# Fitting an antibody to an HTH arsR-type domain

A protein surface that mixes aliphatic side chains with histidines and charged groups poses two problems at once. A binder has to cover the nonpolar parts closely, while leaving each polar group a partner or a route to water. The site considered here, on an HTH arsR-type domain-containing protein, is such a surface.

Target sequence: MDAQQRNQLAALFHALADPTRLQILEHLKIGEHKVKDLTEHLGLAQSTVSAHLACLRDSELVSVRTQGRASMYSLNDSPQLEQVLSKAGELSRPGITAHHWNEQHPHAEAEK

Starting antibody Fv: VH: QVQLVQSGAEVKKPGASVKVSCKAFGYTFTSHIIHWVRQAPGQGLEWVGWINPKFGLTNYAQKFQGRVTMTRDTSISTAYMELSRLRSDDTAVYYCARLELSRYSLDIWGQGTMVTVSS VL: DIQMTQSPSSVSASVGDRVTIACRASESIFKTLNWYQQRPGKAPQLLIYAASKLESGVPSRFSGSGSGTDFTLTINSLQPEDFATYYCQQYLLTILTFGGGTKLEIK

Here is the predicted structure of the unmutated complex.
């Protein structure tokens, strides 16, 4: 694995390293969502959901299309993402803690 | 008209398996998640799981992990739920229901399939 | 896992009465709560979605309210066809959880 591949993979894992983004991805497994649908189901401000979606889009985990005035978000490669998250779940152990990962994982809009 | 039509009642012995079918009419089968919900006699509704018919992805309630398998055949617009290693407390009416994502709700239900497990 | 607690488990009422049914979630589910009506021997039918929005064709005597953990279903002028069992249901993280049901019986 070369340096470019390492950087790309690290960016992907940074996009996944947020509990709210994992919740968004779980909802997108059942179909395409408007931002409004996600804000209502997650109980979050629209600006917060939009920032998380931008992070996921910049890492190519989701795609967006316009329908009227609404932005519709859907998963890219839904079966592959499910396999990645399933295997990551097998690696996680009881007692694993989110030491400094919340402090060190900015979303991609500022860094990419 | 939109509807879900399920297979007929089944009588099974403990240890057997049952496979219930759910055929969709009046809409694009792959456009909606199908949930399975059961109801034991005189009891409430219990969620079993869902299948995304477009991709075949599934999610099962923890209680049913290892005993339930949900599949579909998109060529005949039909979803299936198979429950194995049946016990008497699996006796229930099994419903399929369509998720309408714009409402996050089960807007169309099948008529139900009675599965009776007795020795 | 989110637990849904419905109360009362049953209620007796007369035609014309106002009936209120409660549903409580073990943690905040915001407004991701639906109500279903089930008549004896029939499949459930969607009544209310997103805590307070009526499904098409549902009479205006039905109303839902609540957000967070505490939700109510109200029937303002009970009709003979309203004697049924009512279920609340949450939808969070693609997992469904139903309340235990409230059986509404004629007094």

All structures, and all gains, losses and ties in binding, are computed estimates rather than measurements. Numbering is sequential along each chain. Antibody residues carry the label VH or VL, and unlabelled residues belong to the target. Each variant is built on the running best, initially the starting design, and compared with it.

## VH L57P/Y104V

VH Leu57 only grazes Ser78 and Pro79, whereas VH Tyr104 lies against His27, Ile30, His33 and His41 and hydrogen-bonds to His33. Predicted binding with L57P/Y104V worsens sharply, and no reliable pose emerges. Valine lacks tyrosine's reach and proline may distort CDR-H2, so either could be responsible.

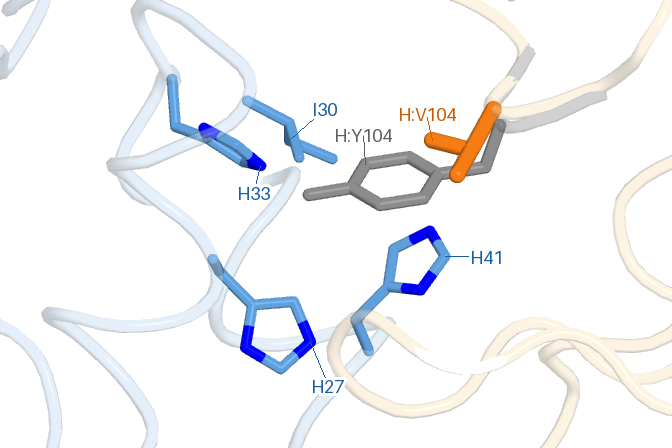
VH Y104V is overlaid on the earlier pose near His27, Ile30, His33 and His41, with the old side chain gray, the new orange and target residues blue. Throughout, dashed lines are the polar contacts of just the one model drawn; the text counts only contacts that most of the models share.

## VH I33F/L101P

VH Ile33 and VH Leu101 both touch Ile30, and the leucine also covers Gly31 and His33. The likely effect is that binding gets much weaker. The complex cannot be modelled confidently. Phenylalanine may crowd Ile30, and proline may bend CDR-H3.

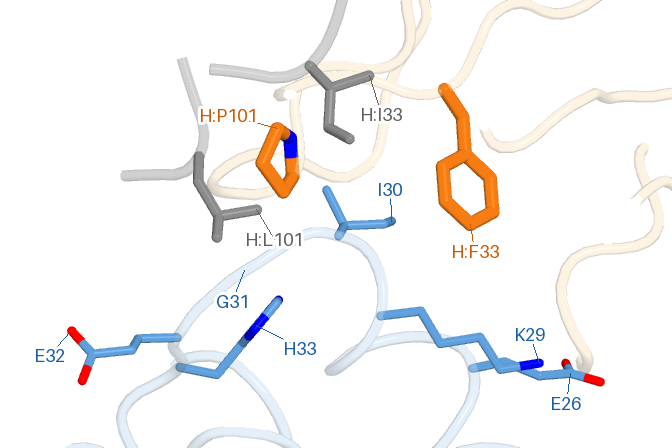
VH I33F/L101P is shown with target Ile30, Gly31, His33 and their neighbours.

## VH I33V/VL T32F

VH Ile33 rests on Ile30, and VL Thr32 on His41. This pair is predicted to be an improvement and becomes the running best. VH Val33 still meets Ile30, while VL Phe32 spans Glu40 and His41. The VL Leu92 backbone gains a hydrogen bond to His41. The ring plausibly covers this helix better, although its contribution cannot be separated from the valine's.

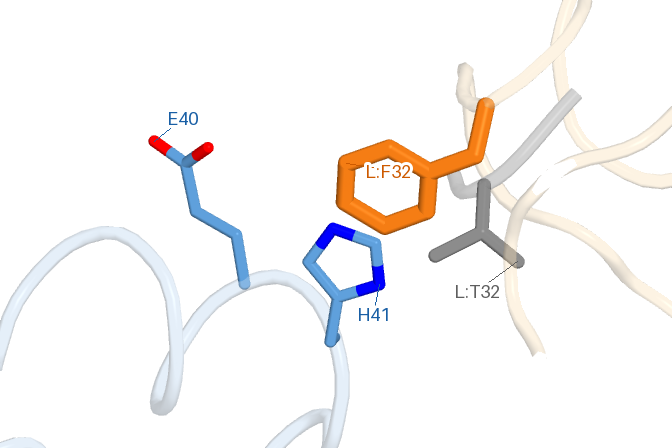
VL T32F is shown beside target Glu40 and His41.

## VH L101I/VL T94F

VH Leu101 contacts Ile30, Gly31 and His33, and VL Thr94 contacts His27 and Ile30. Computed binding with these mutations holds, and the running best stays. VH Ile101 trades Gly31 for Asp37, VL Phe94 moves to Glu26, and the VL Leu92 hydrogen bond disappears. Gains and losses may roughly cancel.

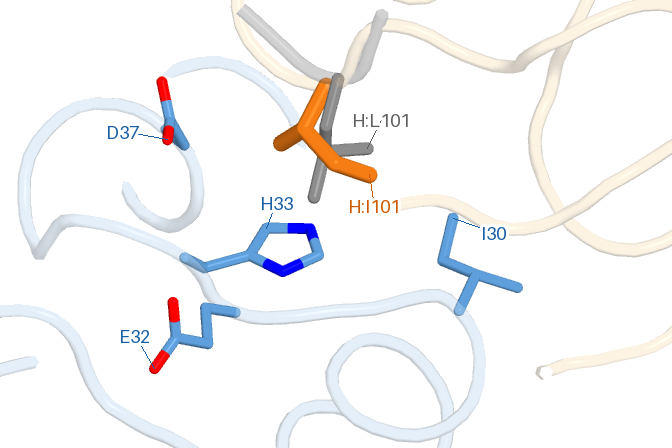
VH L101I is shown near Ile30, Glu32, His33 and Asp37, with the old binder overlaid on the new pose.

## VL L93N

VL Leu93 has no consistent target contact in the running best. The expected effect of L93N is stronger binding, and the mutation is carried forward. VL Asn93 only brushes His27, and VL Thr94 loses its contact with that histidine. These contacts do not explain the gain.

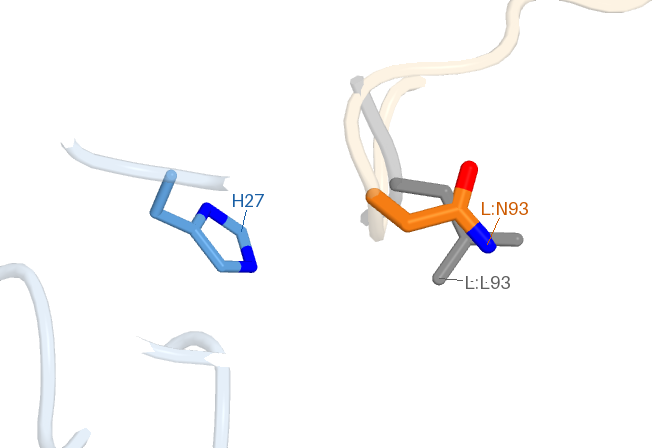
VL L93N is shown beside target His27.

## VH L101M/Y104H

VH Leu101 covers Ile30, Gly31 and His33. VH Tyr104 hydrogen-bonds to His27 and His33 and also touches Ile30 and His41. The pair is likely a setback. VH Met101 keeps the leucine's partners, but VH His104 retains only His41. The shorter ring probably cannot bridge the histidines, though methionine may share the blame.

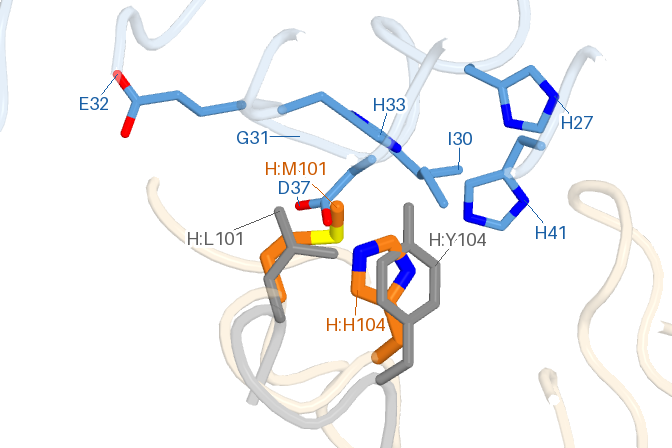
VH L101M/Y104H is shown among target residues including His27, Ile30, His33 and His41.

## VL F30G

VL Phe30 leans on Gly43. Modelled binding with F30G holds, so the running best keeps phenylalanine. Glycine makes no lasting contact, and VL Tyr91 leaves Ile30. Since a whole ring can go at little cost, the Gly43 contact seems peripheral.

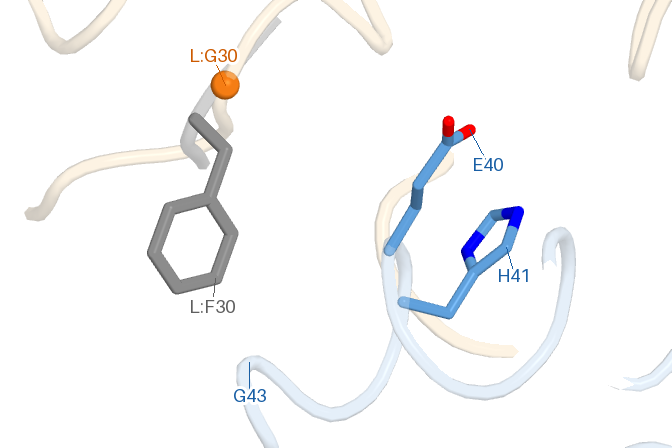
VL F30G is shown with target Glu40, His41 and Gly43.

## VH F55G/VL Y91R

VH Phe55 touches Asp77, and VL Tyr91 touches Ile30. The predicted effect is that binding gets far weaker, with no dependable pose. Arginine may bring an unpaired charge beside nonpolar Ile30, while glycine removes a ring and may loosen CDR-H2.

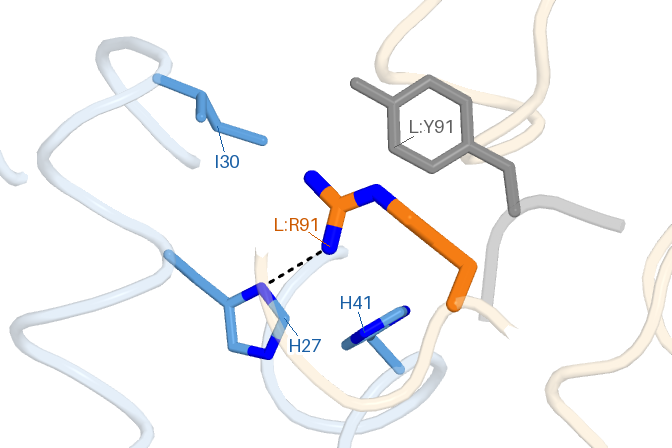
VL Y91R is shown with target His27, Ile30 and His41.

## VH N52D/VL F30R

VH Asn52 hydrogen-bonds to the Lys29 backbone, and VL Phe30 sits against Gly43. This variant is likely a major setback, and its placement on the target is uncertain. Because the VL ring was dispensable, suspicion falls on the new charges. Aspartate, in particular, cannot donate a hydrogen bond as asparagine can.

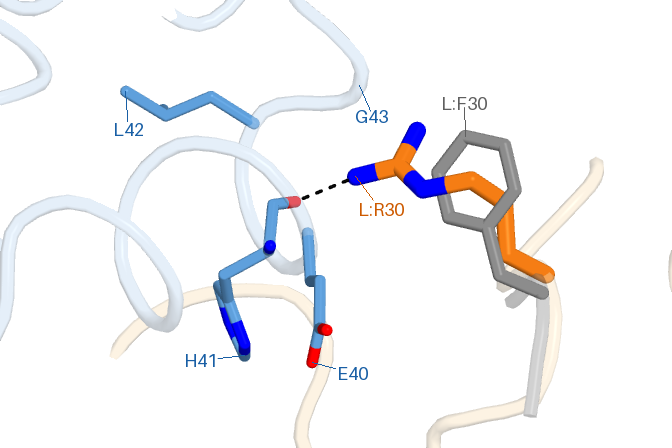
VL F30R is shown beside target Glu40 through Gly43.

## VH V33Y

VH Val33 sits against Ile30. Predicted binding with V33Y worsens greatly, leaving no trustworthy pose. Here a single mutation is responsible. Isoleucine and valine both fit this position, whereas both variants with an aromatic ring fare badly, which suggests a tight space.

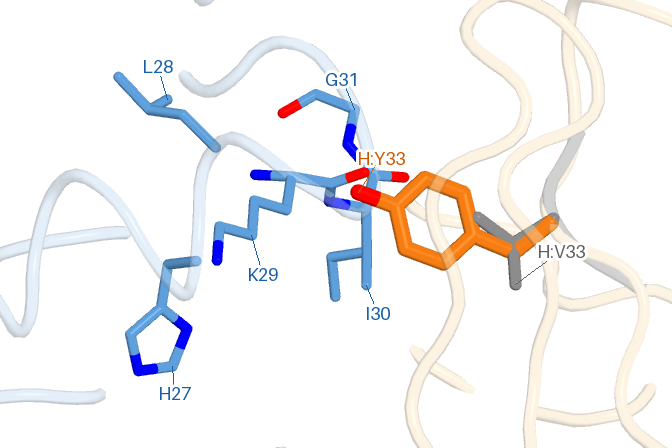
VH V33Y is overlaid on the earlier pose beside target His27 through Gly31.

## VH Y104S/VL T94F

VH Tyr104 bridges His27 and His33 by hydrogen bonds, and VL Thr94 touches Glu26 and Ile30. The expected effect is much weaker binding, and no convincing complex forms. VL T94F was tolerated in another pairing, so the likelier cause is the gap left by serine.

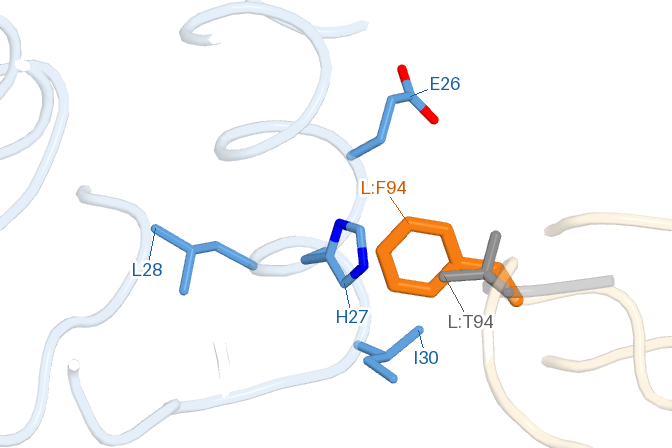
VL T94F is shown with target Glu26, His27, Leu28 and Ile30.

## VH L57V/L101Q

VH Leu57 now contacts Lys29 and Glu82, while VH Leu101 covers Ile30, Gly31 and His33. The pair is predicted to be a large setback. VH Val57 merely skims Ser78, VH Gln101 makes only glancing contacts, and the VL Leu92 hydrogen bond is lost. Shortening one side chain and making the other polar probably loosens both patches.

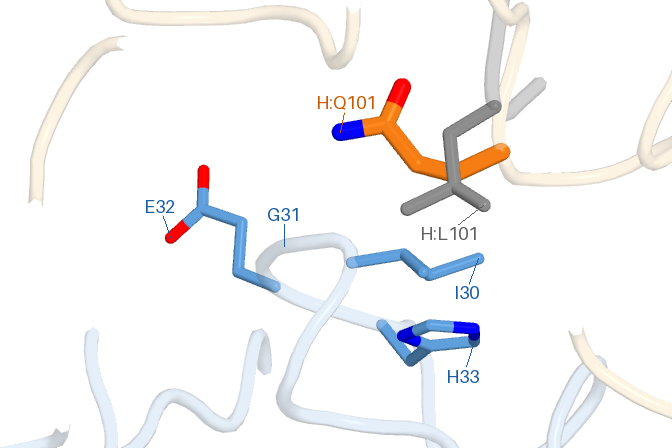
VH L101Q is shown beside target Ile30 through His33.

## VH L57W/Y104E

VH Leu57 meets Lys29 and Glu82, and VH Tyr104 engages His27, Ile30, His33 and His41. Computed binding with L57W/Y104E improves, and both mutations enter the running best. VH Trp57 keeps the leucine's partners and adds Leu75. VH Glu104 contacts only His41, but hydrogen-bonds to it. The broad indole, perhaps helped by that bond, may outweigh the lost tyrosine contacts.

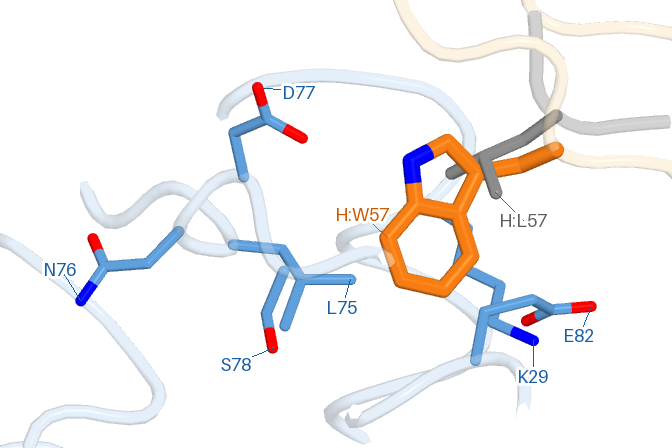
VH L57W is shown with target residues including Lys29, Leu75 and Glu82.

## VH L101I/VL Y91D

VH Leu101 lies over Ile30, Gly31 and His33, and VL Tyr91 now rests on His41. The modelled effect is that binding gets weaker. VH Ile101 misses Gly31, VL Asp91 hardly reaches His41, and a salt bridge from VL Lys31 to Glu40 breaks. VH L101I appeared earlier in a neutral pair, so aspartate is the stronger suspect, perhaps because its charge is costly to bury.

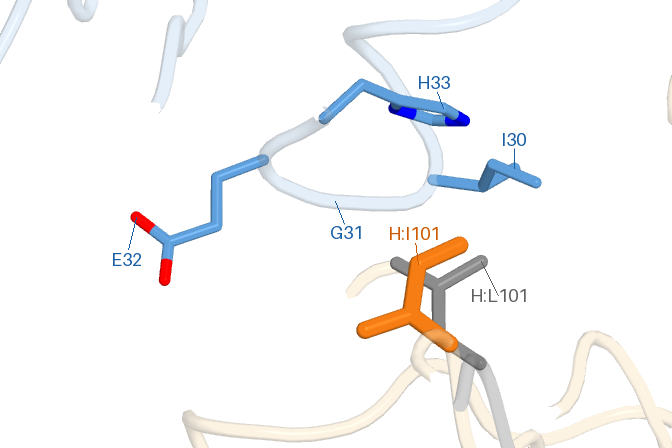
VH L101I is shown beside target Ile30 through His33.

## VH F55S/VL F32P

VH Phe55 contacts Asp77, and VL Phe32 spans Glu40 and His41. This combination is likely a severe setback. Neither replacement keeps a stable contact, VH Leu99 leaves Ile30, and the VL Leu92 hydrogen bond goes. Removing rings from both flanks may unseat the centre too.

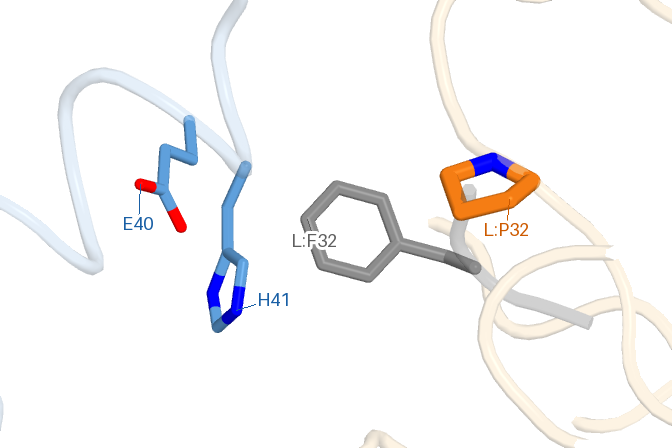
VL F32P is shown with target Glu40 and His41.

## VH F55G/VL F32V

The same rings change, VH Phe55 at Asp77 and VL Phe32 at Glu40 and His41. Predicted binding with this pair worsens markedly. VH Gly55 scarcely meets Asp77, VL Val32 keeps only His41, and the VL Lys31 salt bridge is lost. With no proline involved, lost aromatic surface is a plausible common cause, though neither variant shows which ring matters more.

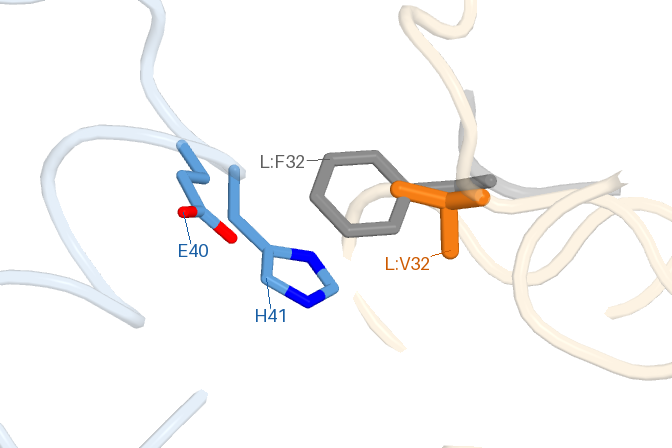
VL F32V is shown with target Glu40 and His41.

## VH E104Y/VL Y91G

VH Glu104 hydrogen-bonds to His41, which VL Tyr91 also touches. The expected effect is that binding gets stronger, and this becomes the running best. VH Tyr104 again hydrogen-bonds to His27 and His33 and lies against Ile30 and His41, while VL Gly91 makes only faint contact with His41. The restored tyrosine network probably helps, and glycine may give it room, but neither mutation is tested alone.

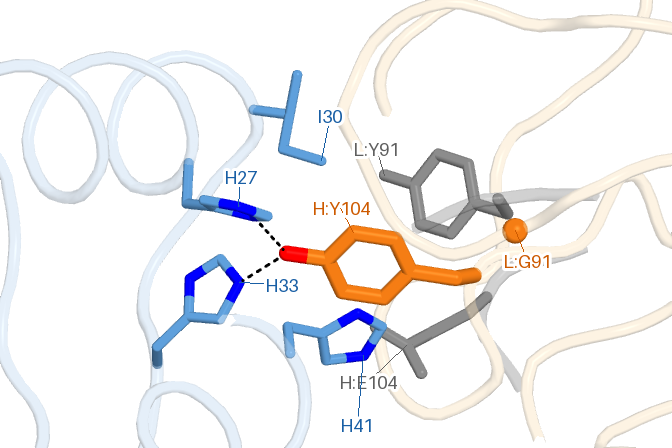
VH E104Y/VL Y91G is shown with target His27, Ile30, His33 and His41.

## VH I33V/L57W with VL T32F/Y91G/L93N

That last variant is the overall best. It carries these five mutations, has a confidently modelled interface, and is predicted to bind far better than the start.

Final sequences: VH: QVQLVQSGAEVKKPGASVKVSCKAFGYTFTSHVIHWVRQAPGQGLEWVGWINPKFGWTNYAQKFQGRVTMTRDTSISTAYMELSRLRSDDTAVYYCARLELSRYSLDIWGQGTMVTVSS VL: DIQMTQSPSSVSASVGDRVTIACRASESIFKFLNWYQQRPGKAPQLLIYAASKLESGVPSRFSGSGSGTDFTLTINSLQPEDFATYYCQQGLNTILTFGGGTKLEIK

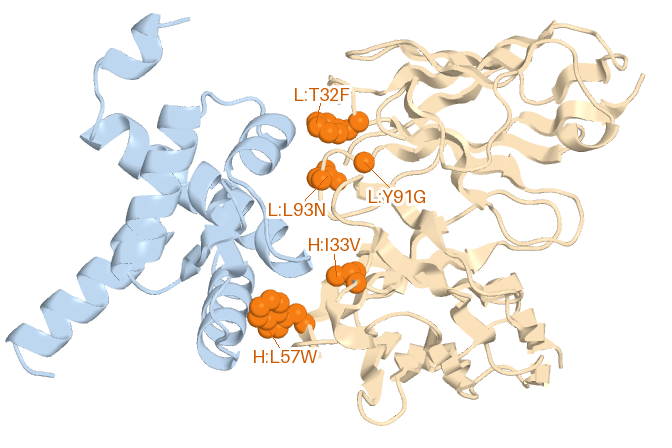
The whole final complex is shown with the target pale blue, the binder pale orange and side chains that differ from the start as orange spheres.

## What this target wants

The predictions favor a close nonpolar enclosure of Ile30, built from VH Val33, VH Trp50, VH Leu99 and VH Leu101. VH position 33 suits a small branched side chain, and no variant replacing VH Leu101 comes out ahead. At the neighbouring histidines they favor VH Tyr104, which combines a ring with hydrogen bonding, although glutamate is workable alongside VH Trp57.

On the flanks, the favored designs carry aromatics: VH Trp57 against Lys29 and Leu75, and VL Phe32 against Glu40 and His41. They keep VH Phe55, along with hydrogen bonds between VH Asn52 and the Lys29 backbone and between the VL Leu92 backbone and His41. Asparagine is preferred to leucine at VL 93 for reasons that remain unclear, and VL 30 and VL 91 can do without rings.

The predictions argue most directly against a large ring at VH 33. On the less certain evidence of paired mutations, they also discourage prolines in the contact loops, charge at VL 91, aspartate at VH 52, glutamine at VH 101, small side chains at VH 104, and removing the rings at VH 55 and VL 32 together.